# Mutating a minibinder against a Lotharella protein

The target is the Maintenance of Photosystem II under High light 2 C-terminal domain-containing protein from Lotharella.

Target sequence, possibly one domain of the protein: MAEHYVVQAVGKLLEISEEMESENLSTATETLFKPGPNGWVTPLVQTLSEMSTTAEQRQSCAALEKSLFQMCNAAESKNIEGMRTAYSSIYSSLYNWAAKTELEGTVHKMLI

Starting minibinder sequence: MEEIKKAIEKTEKEIEKVKNKLQKKLEEAENSENPSAYILELIGILQTFKDLRDQLYRLKKELKEKEAQ

Structure prediction before any mutation:
């Protein structure tokens, strides 16, 4: 169940990247961050926070939340360079969360 | 500069391949009862996609700068 929000997030990030490349920023804003605060961003952040059990995981989750709100602000301001910066931060935070949480633990178990 | 234009074309083709792969894996994950099995692969493919998009951006910027001489 919780993992569905991560899968959805990857799909939304793909859509954002394509909409940014096409310079359809109004569409990116409407598709990904509206309507309202109950879009995909809040459930993702809540789910990852609930799955975090270490300080490193919580730090990565907090960074992800900050980056996602930066993307929302940039999209609403029609600031494509701000969106590109926020996109990179979102990706890094999500990857770091996964690498330091389930991925790193799973890989260690398989290699040991 | 034909070298830059060729690199752009190659990068665009690679992006399309990675996008199709990502879309297929997203569909598989959305239909799966165990989406956690796909998370690591999805994030990895998204990383490749982002790296290629950054590469394309740099190539297109370089081309515009040289054409503006």
């Amino acid at each position: 169940m919780a993992e569905h929000y991560v899968v959805q997030a990857v799909g939304k990030l793909l859509e954002i990247s394509e909409e940014m490349e096409s310079e359809n920023l109004s569409t990116a804003t409407e598709t990904l961050f509206k309507p309202g605060p109950n879009g995909w961003v809040t459930p993702l952040v809540q789910t990852l926070s609930e799955m975090s059990t270490t300080a490193e995981q919580r730090q990565s989750c907090a960074a992800l939340e900050k980056s996602l709100f930066q993307m929302c602000n940039a999209a609403e301001s029609k600031n494509i360079e701000g969106m590109r910066t926020a996109y990179s931060s979102i990706y890094s935070s999500l990857y770091n969360w996964a690498a330091k949480t389930e991925l790193e633990g799973t890989v260690h178990k398989m290699l040991i | 500069m034909e070298e830059i234009k060729k690199a752009i074309e190659k990068t665009e083709k690679e992006i399309e391949k990675v996008k199709n792969k990502l879309q297929k894996k997203l569909e598989e994950a959305e239909n799966s009862e165990n989406p956690s099995a796909y998370i690591l692969e999805l994030i990895g493919i998204l990383q490749t996609f982002k790296d290629l998009r950054d590469q394309l951006y740099r190539l297109k910027k370089e081309l515009k700068e040289k054409e503006a001489q």

All structures and effects on binding described here were computed, and none was measured at the bench.

## Q47K

The first variant put lysine in place of Gln47, on the binder's second helix, where the glutamine lay against the target's Tyr91 and hydrogen-bonded to it. The mutation was predicted to strengthen binding and was carried forward.

Lys47 gave up the hydrogen bond and rested on target Tyr95, while the binder's Leu40 lost touch with target Leu103. Those contacts do not explain the gain, though the added positive charge may have suited a target rich in glutamate.

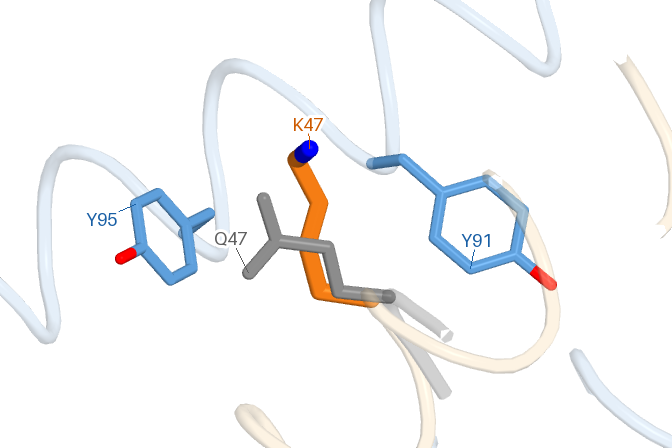
Q47K beside Tyr91 and Tyr95, with the old side chain in gray, the new one in orange and the target's residues in blue. These views use one predicted model apiece and draw its polar contacts as dashes; the text counts only contacts that most of the models share.

## I43L

One turn earlier on the same helix, Ile43 sat against the target's Leu94, Tyr95 and Ala98. Changing it to leucine strengthened predicted binding, and this became the best design so far.

Leu43 kept Leu94 and Tyr95, left Ala98, and reached target Tyr91, with a backbone hydrogen bond as well as packing. The binder's Leu40 also picked up target Tyr95, Ala99 and Glu102. Leucine branches farther from the backbone than isoleucine, which probably let the helix settle more snugly here.

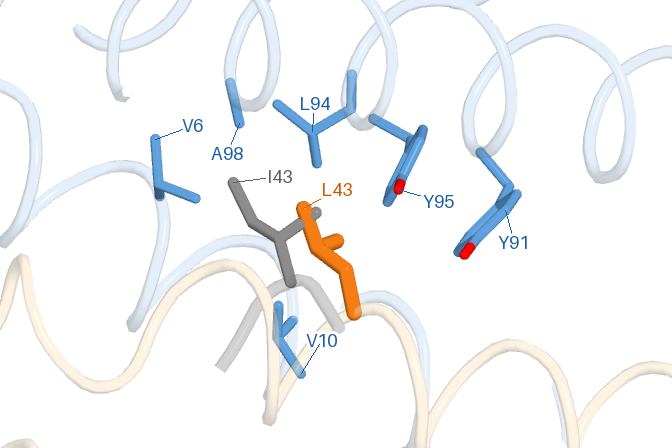
I43L among target residues including Tyr91, Leu94, Tyr95 and Ala98.

## L43V

Valine then replaced the binder's new Leu43, which touched target Tyr91, Leu94 and Tyr95. Binding was predicted to weaken sharply, so leucine stayed.

Val43 still met Leu94 and Tyr95 but lost both the packing and the backbone hydrogen bond with Tyr91. Valine branches next to the backbone, as isoleucine does, and is smaller still, so it probably lacked the reach this site needed.

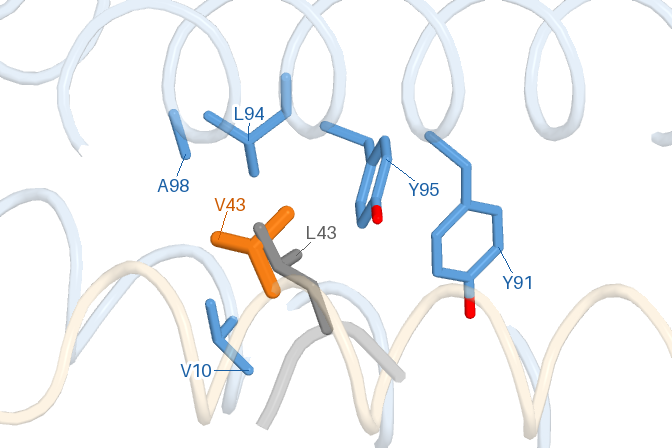
L43V with target Val10, Tyr91, Leu94, Tyr95 and Ala98.

## E30S

Glu30, on the binder's first helix, only grazed the target's Val7 and was changed to serine. Predicted binding was essentially unchanged, and the mutation was not kept. Ser30 was just as marginal a neighbor of Val7, suggesting that this position lay too far out for its charge or length to matter much.

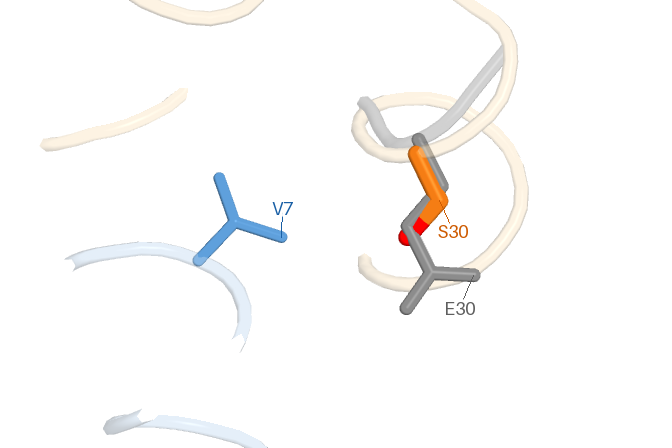
E30S near the target's Val7.

## Y57Q

Glutamine was substituted for Tyr57, a second-helix residue that lay across the target's Glu81 and Arg84 and hydrogen-bonded to Glu81. This was predicted to weaken binding greatly, and tyrosine was retained.

Gln57 hydrogen-bonded to target Glu21 instead. Salt bridges also disappeared between binder Arg53 and target Glu18, and between binder Asp54 and target Arg84. The broad ring may have held this end of the helix where its charged neighbors could find partners.

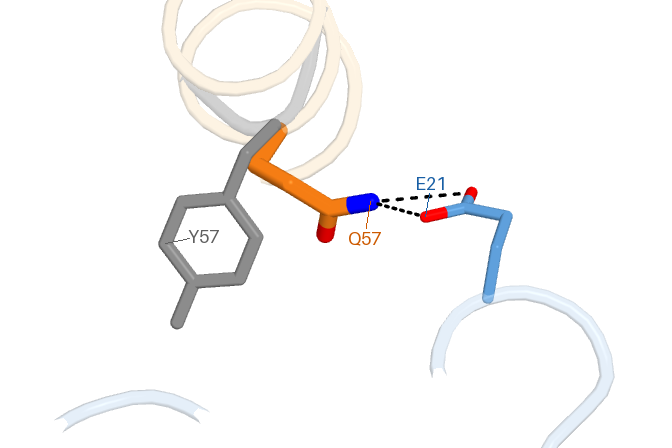
Y57Q near target Glu21, with the old binder laid onto the new pose.

## K47R

In the best design so far, the binder's Lys47 leaned on target Tyr91. Exchanging it for arginine left predicted binding about the same, so lysine remained.

Arg47 also leaned on Tyr91. Elsewhere, binder Arg53 gained a salt bridge to target Glu21, and binder Leu40 came away from target Tyr95. Arginine and lysine both carry a positive charge on a long stem, which likely made them interchangeable here.

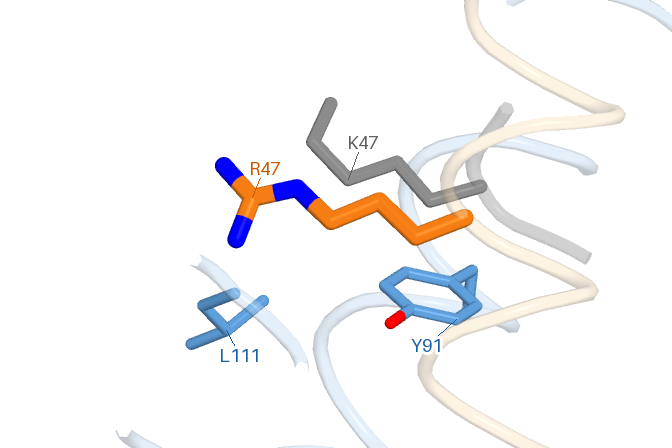
K47R with the target's Tyr91 and Leu111.

## L46K

This variant placed lysine at Leu46, a second-helix residue nestled among the target's Val10, Leu13 and Tyr91. The prediction was for much weaker binding, and the variant was dropped.

The binder could not be placed reliably on the target, so there were no new contacts to interpret. Most likely the charged amine faced burial in a largely nonpolar pocket, with little to repay the cost of shedding its water.

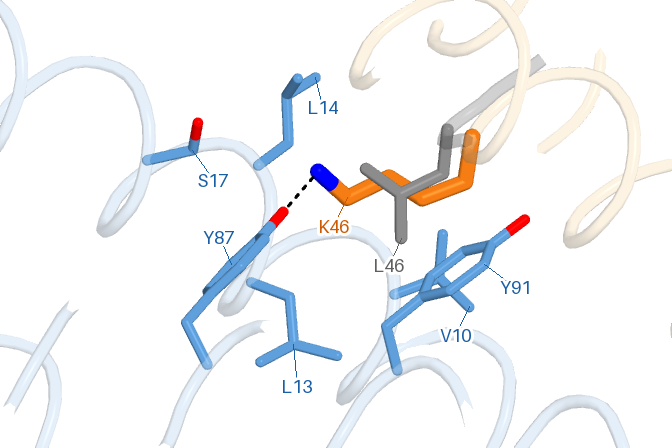
L46K with target residues including Val10, Leu13 and Tyr91.

## K47A

The binder's Lys47, lying against target Tyr91, was cut back to alanine. That was predicted to weaken binding substantially, and lysine was kept.

Ala47 still touched Tyr91, while binder Arg53 gained packing against target Glu18 and binder Pro35 lost target Glu3. Merely touching the tyrosine was apparently not enough, which pointed to the lysine's length, its charge or both.

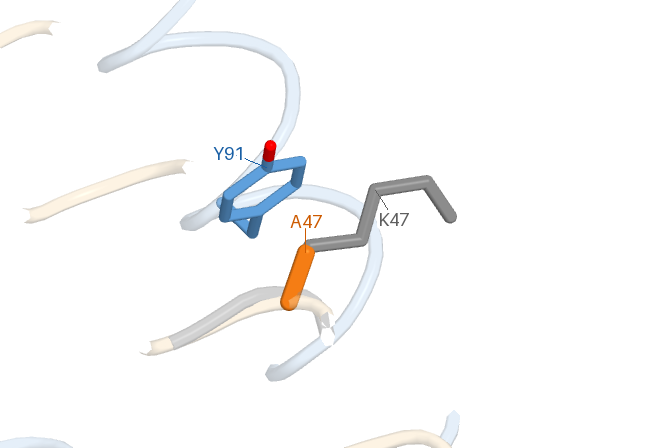
K47A next to the target's Tyr91.

## K47Q

With Leu43 now in place, the binder's Lys47 was returned from its perch on target Tyr91 to the original glutamine. Predicted binding weakened markedly, and the reversal was discarded.

Gln47 packed against Tyr91 too, so the contacts offered no explanation. Glutamine has much of lysine's length but is neutral, making charge the likelier missing ingredient.

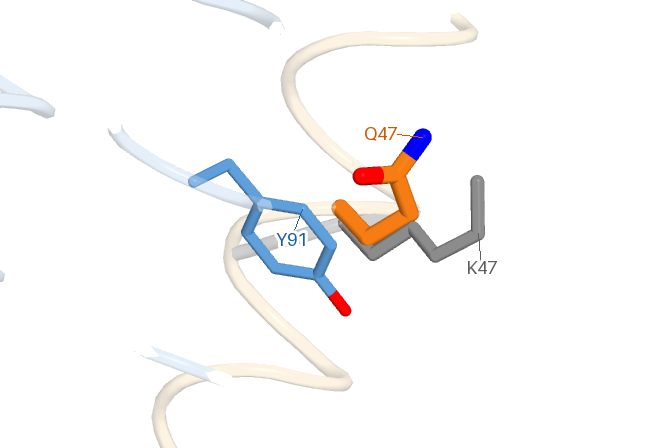
K47Q alongside target Tyr91.

## P35K

Pro35, at the start of the binder's second helix, touched the target's Glu3. A lysine here was predicted to strengthen binding, and it joined Leu43 and Lys47 in the best design so far.

Lys35 lay against both Glu3 and target His4, although binder Leu40 lost its contact with target Ala99. No salt bridge appeared at Lys35. Still, a longer, positive side chain plausibly complemented the acidic Glu3 while covering more of the target's N-terminal end.

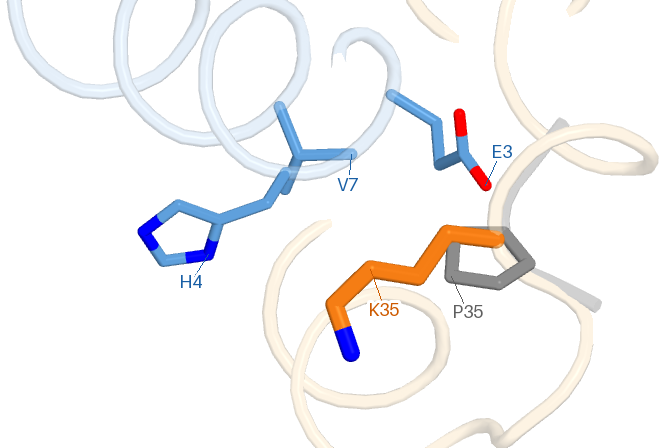
P35K with the target's Glu3, His4 and Val7.

## L26I

On the binder's first helix, Leu26 covered the target's Val7, Val10 and Gly11. Its replacement by isoleucine made no appreciable difference to predicted binding and was not adopted.

Ile26 held on only to Val10. The narrower footprint carried no evident cost, perhaps because a hydrophobic side chain of the same size still shielded enough of this patch.

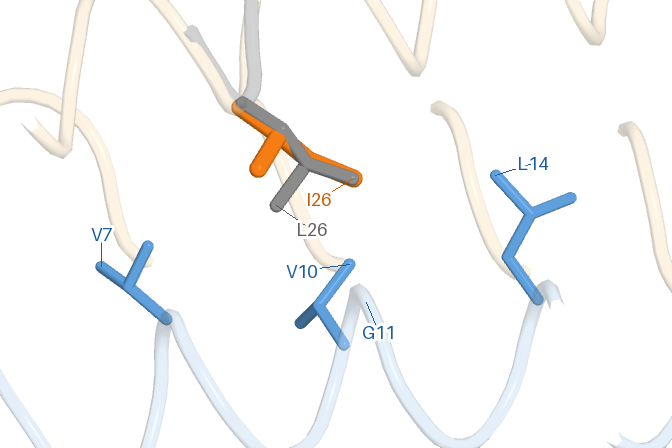
L26I facing target Val7, Val10, Gly11 and Leu14.

## K19H

Histidine replaced Lys19, a first-helix residue that rested on the target's Leu14 and formed a salt bridge with its Glu18. The mutation was predicted to weaken binding, so Lys19 stayed.

His19 touched both partners, but a hydrogen bond to Glu18 took the place of the salt bridge, and binder Leu26 lost target Val7. Histidine is mostly uncharged at neutral pH and was probably a poorer match for the carboxylate.

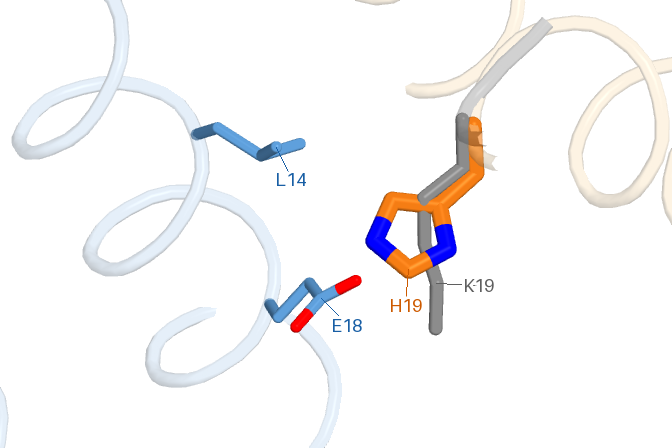
K19H beside the target's Leu14 and Glu18.

## L56E

Leu56, on the binder's second helix, made only glancing contact with target Glu21 and was mutated to glutamate. Predicted binding hardly moved, and the best design so far stood.

Glu56 brought a negative charge close to that of Glu21. Any repulsion seems to have been mild, possibly because water screened the charges at this edge of the interface.

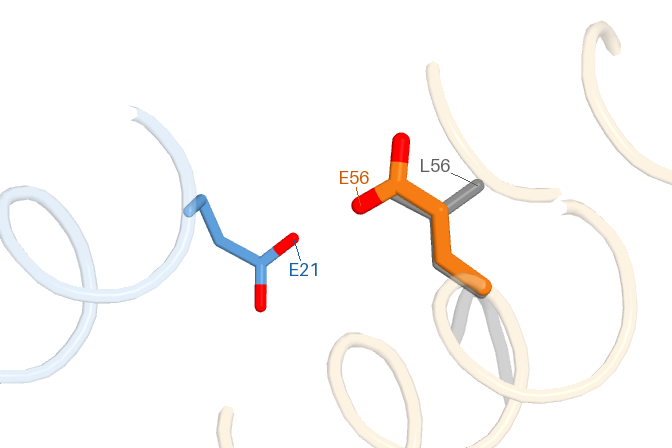
L56E near the target's Glu21.

## K47A with Lys35 present

Alanine was tried again in place of Lys47, which still contacted target Tyr91 in the binder carrying Lys35. Once more binding was predicted to weaken greatly, and the mutation was set aside.

Ala47 kept in touch with Tyr91, but this time the binder's Leu46 lost that tyrosine. The side effects differed between the two alanine variants, so the shared penalty more likely came from removing the lysine itself.

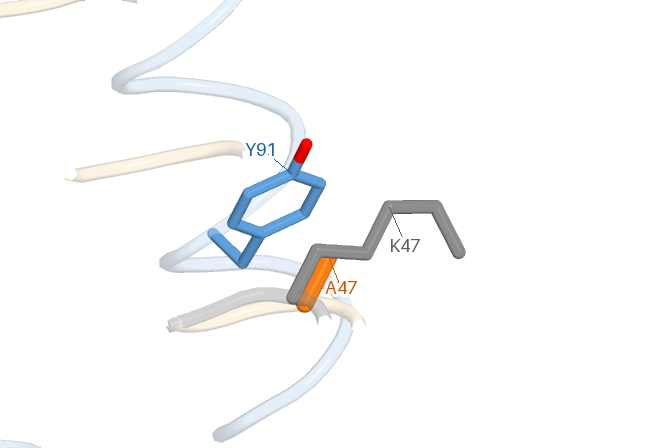
K47A in the Lys35 binder, with target Tyr91.

## L43V with Lys35 present

The same background received valine at Leu43, which packed against target Tyr91, Leu94 and Tyr95 and had a backbone hydrogen bond to Tyr91. A large weakening of binding was predicted, leaving leucine in place.

Val43 now retained Tyr91 and Tyr95 but lost Leu94 and the hydrogen bond. In neither valine variant did it touch Tyr91 and Leu94 together, which suggested that it was too short to span the site.

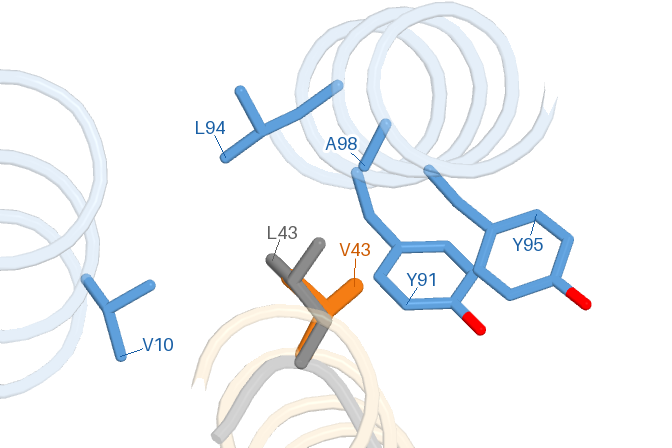
L43V in the Lys35 binder, among target residues including Tyr91, Leu94 and Tyr95.

## L22Y

Tyrosine was introduced at Leu22, where the binder's first helix met the target's Leu14. This was predicted to weaken binding severely and was not carried forward.

No trustworthy arrangement of the complex emerged, so the cause remained uncertain. A bulky ring with a polar hydroxyl may not have fitted between the binder's helices and the target's nonpolar surface.

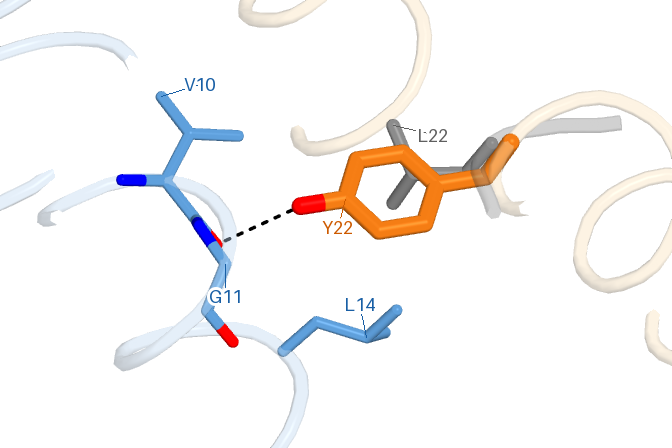
L22Y with the target's Val10, Gly11 and Leu14.

## K47M

Methionine took the place of the binder's Lys47, the neighbor of target Tyr91. Predicted binding was far weaker, and lysine was retained.

Met47 still lay on Tyr91, but that tyrosine lost its backbone hydrogen bond with binder Leu43 and its contact with binder Leu46. The binder's Lys35 gained target Val7. Methionine is a fair mimic of lysine's flexible stem without the amine, so the result supported a role for the charge.

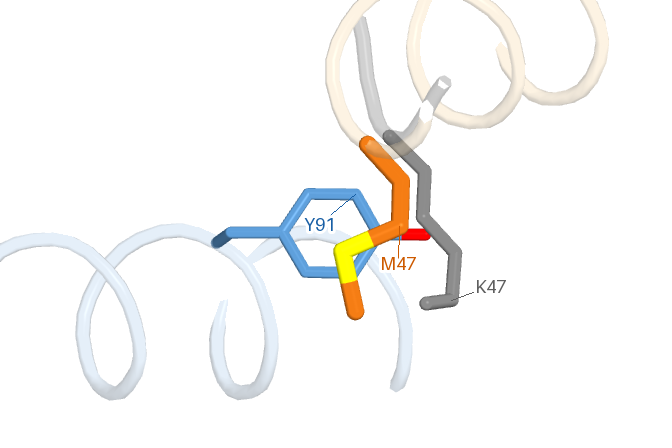
K47M against the target's Tyr91.

## K47F

The binder's Lys47, again starting from its contact with target Tyr91, was changed to phenylalanine. The variant was predicted to weaken binding and was not kept, though the penalty was less severe than with methionine.

Phe47 packed against Tyr91, while binder Leu46 lost it. Contact between the aromatic rings may have partly offset the missing charge.

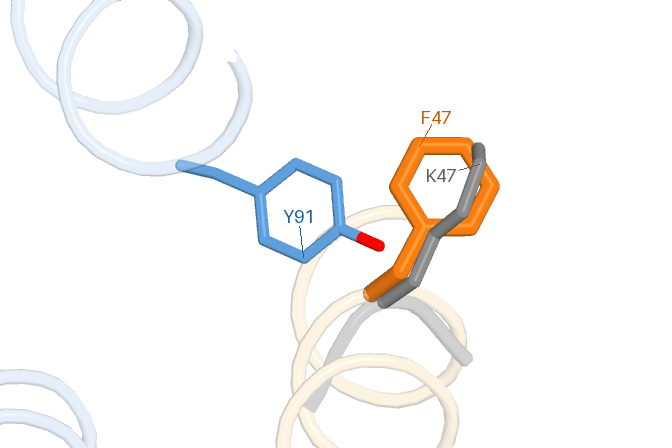
K47F beside target Tyr91.

## P35K+I43L+Q47K

The best design overall carried P35K+I43L+Q47K, all on the second helix. Together these mutations were predicted to strengthen binding greatly over the start, and the interface was modelled with confidence.

Final sequence: MEEIKKAIEKTEKEIEKVKNKLQKKLEEAENSENKSAYILELLGILKTFKDLRDQLYRLKKELKEKEAQ

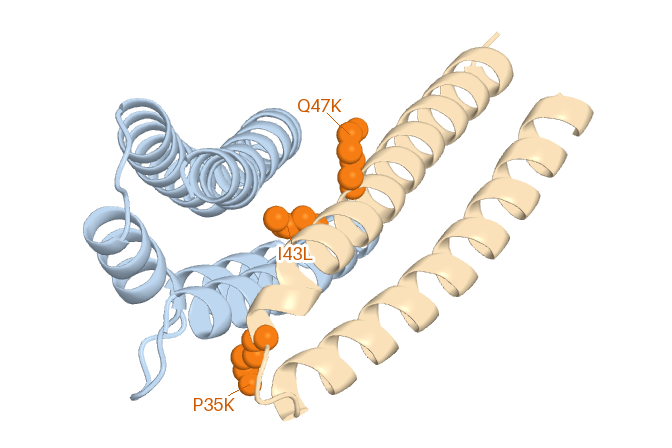
The whole final complex, with the target in pale blue, the binder in pale orange and the side chains of P35K+I43L+Q47K as orange spheres.

## What this target wants from a binder

The predictions favored a well-fitted hydrophobic center. At binder position 43, leucine spanned target Tyr91, Leu94 and Tyr95 and outperformed both isoleucine and valine. Leucine was also preferred to lysine at 46, facing target Val10, Leu13 and Tyr91, and to tyrosine at 22, facing target Leu14. Position 26 accepted either leucine or isoleucine.

Around that center, they favored long, positive side chains on the binder: lysine at 19 for target Glu18, lysine at 35 by target Glu3 and His4, and lysine or arginine at 47. Every neutral residue tried at 47 fared worse, although no salt bridge there accounted for the preference. Binder position 57 did best with tyrosine against target Glu81 and Arg84, whereas the peripheral positions 30 and 56 each tolerated the one mutation tried.

The changes to avoid, on these predictions, are a charge at 46, a bulky ring at 22, a short branched residue at 43, loss of the tyrosine at 57, and loss of the positive charge at 19 or 47.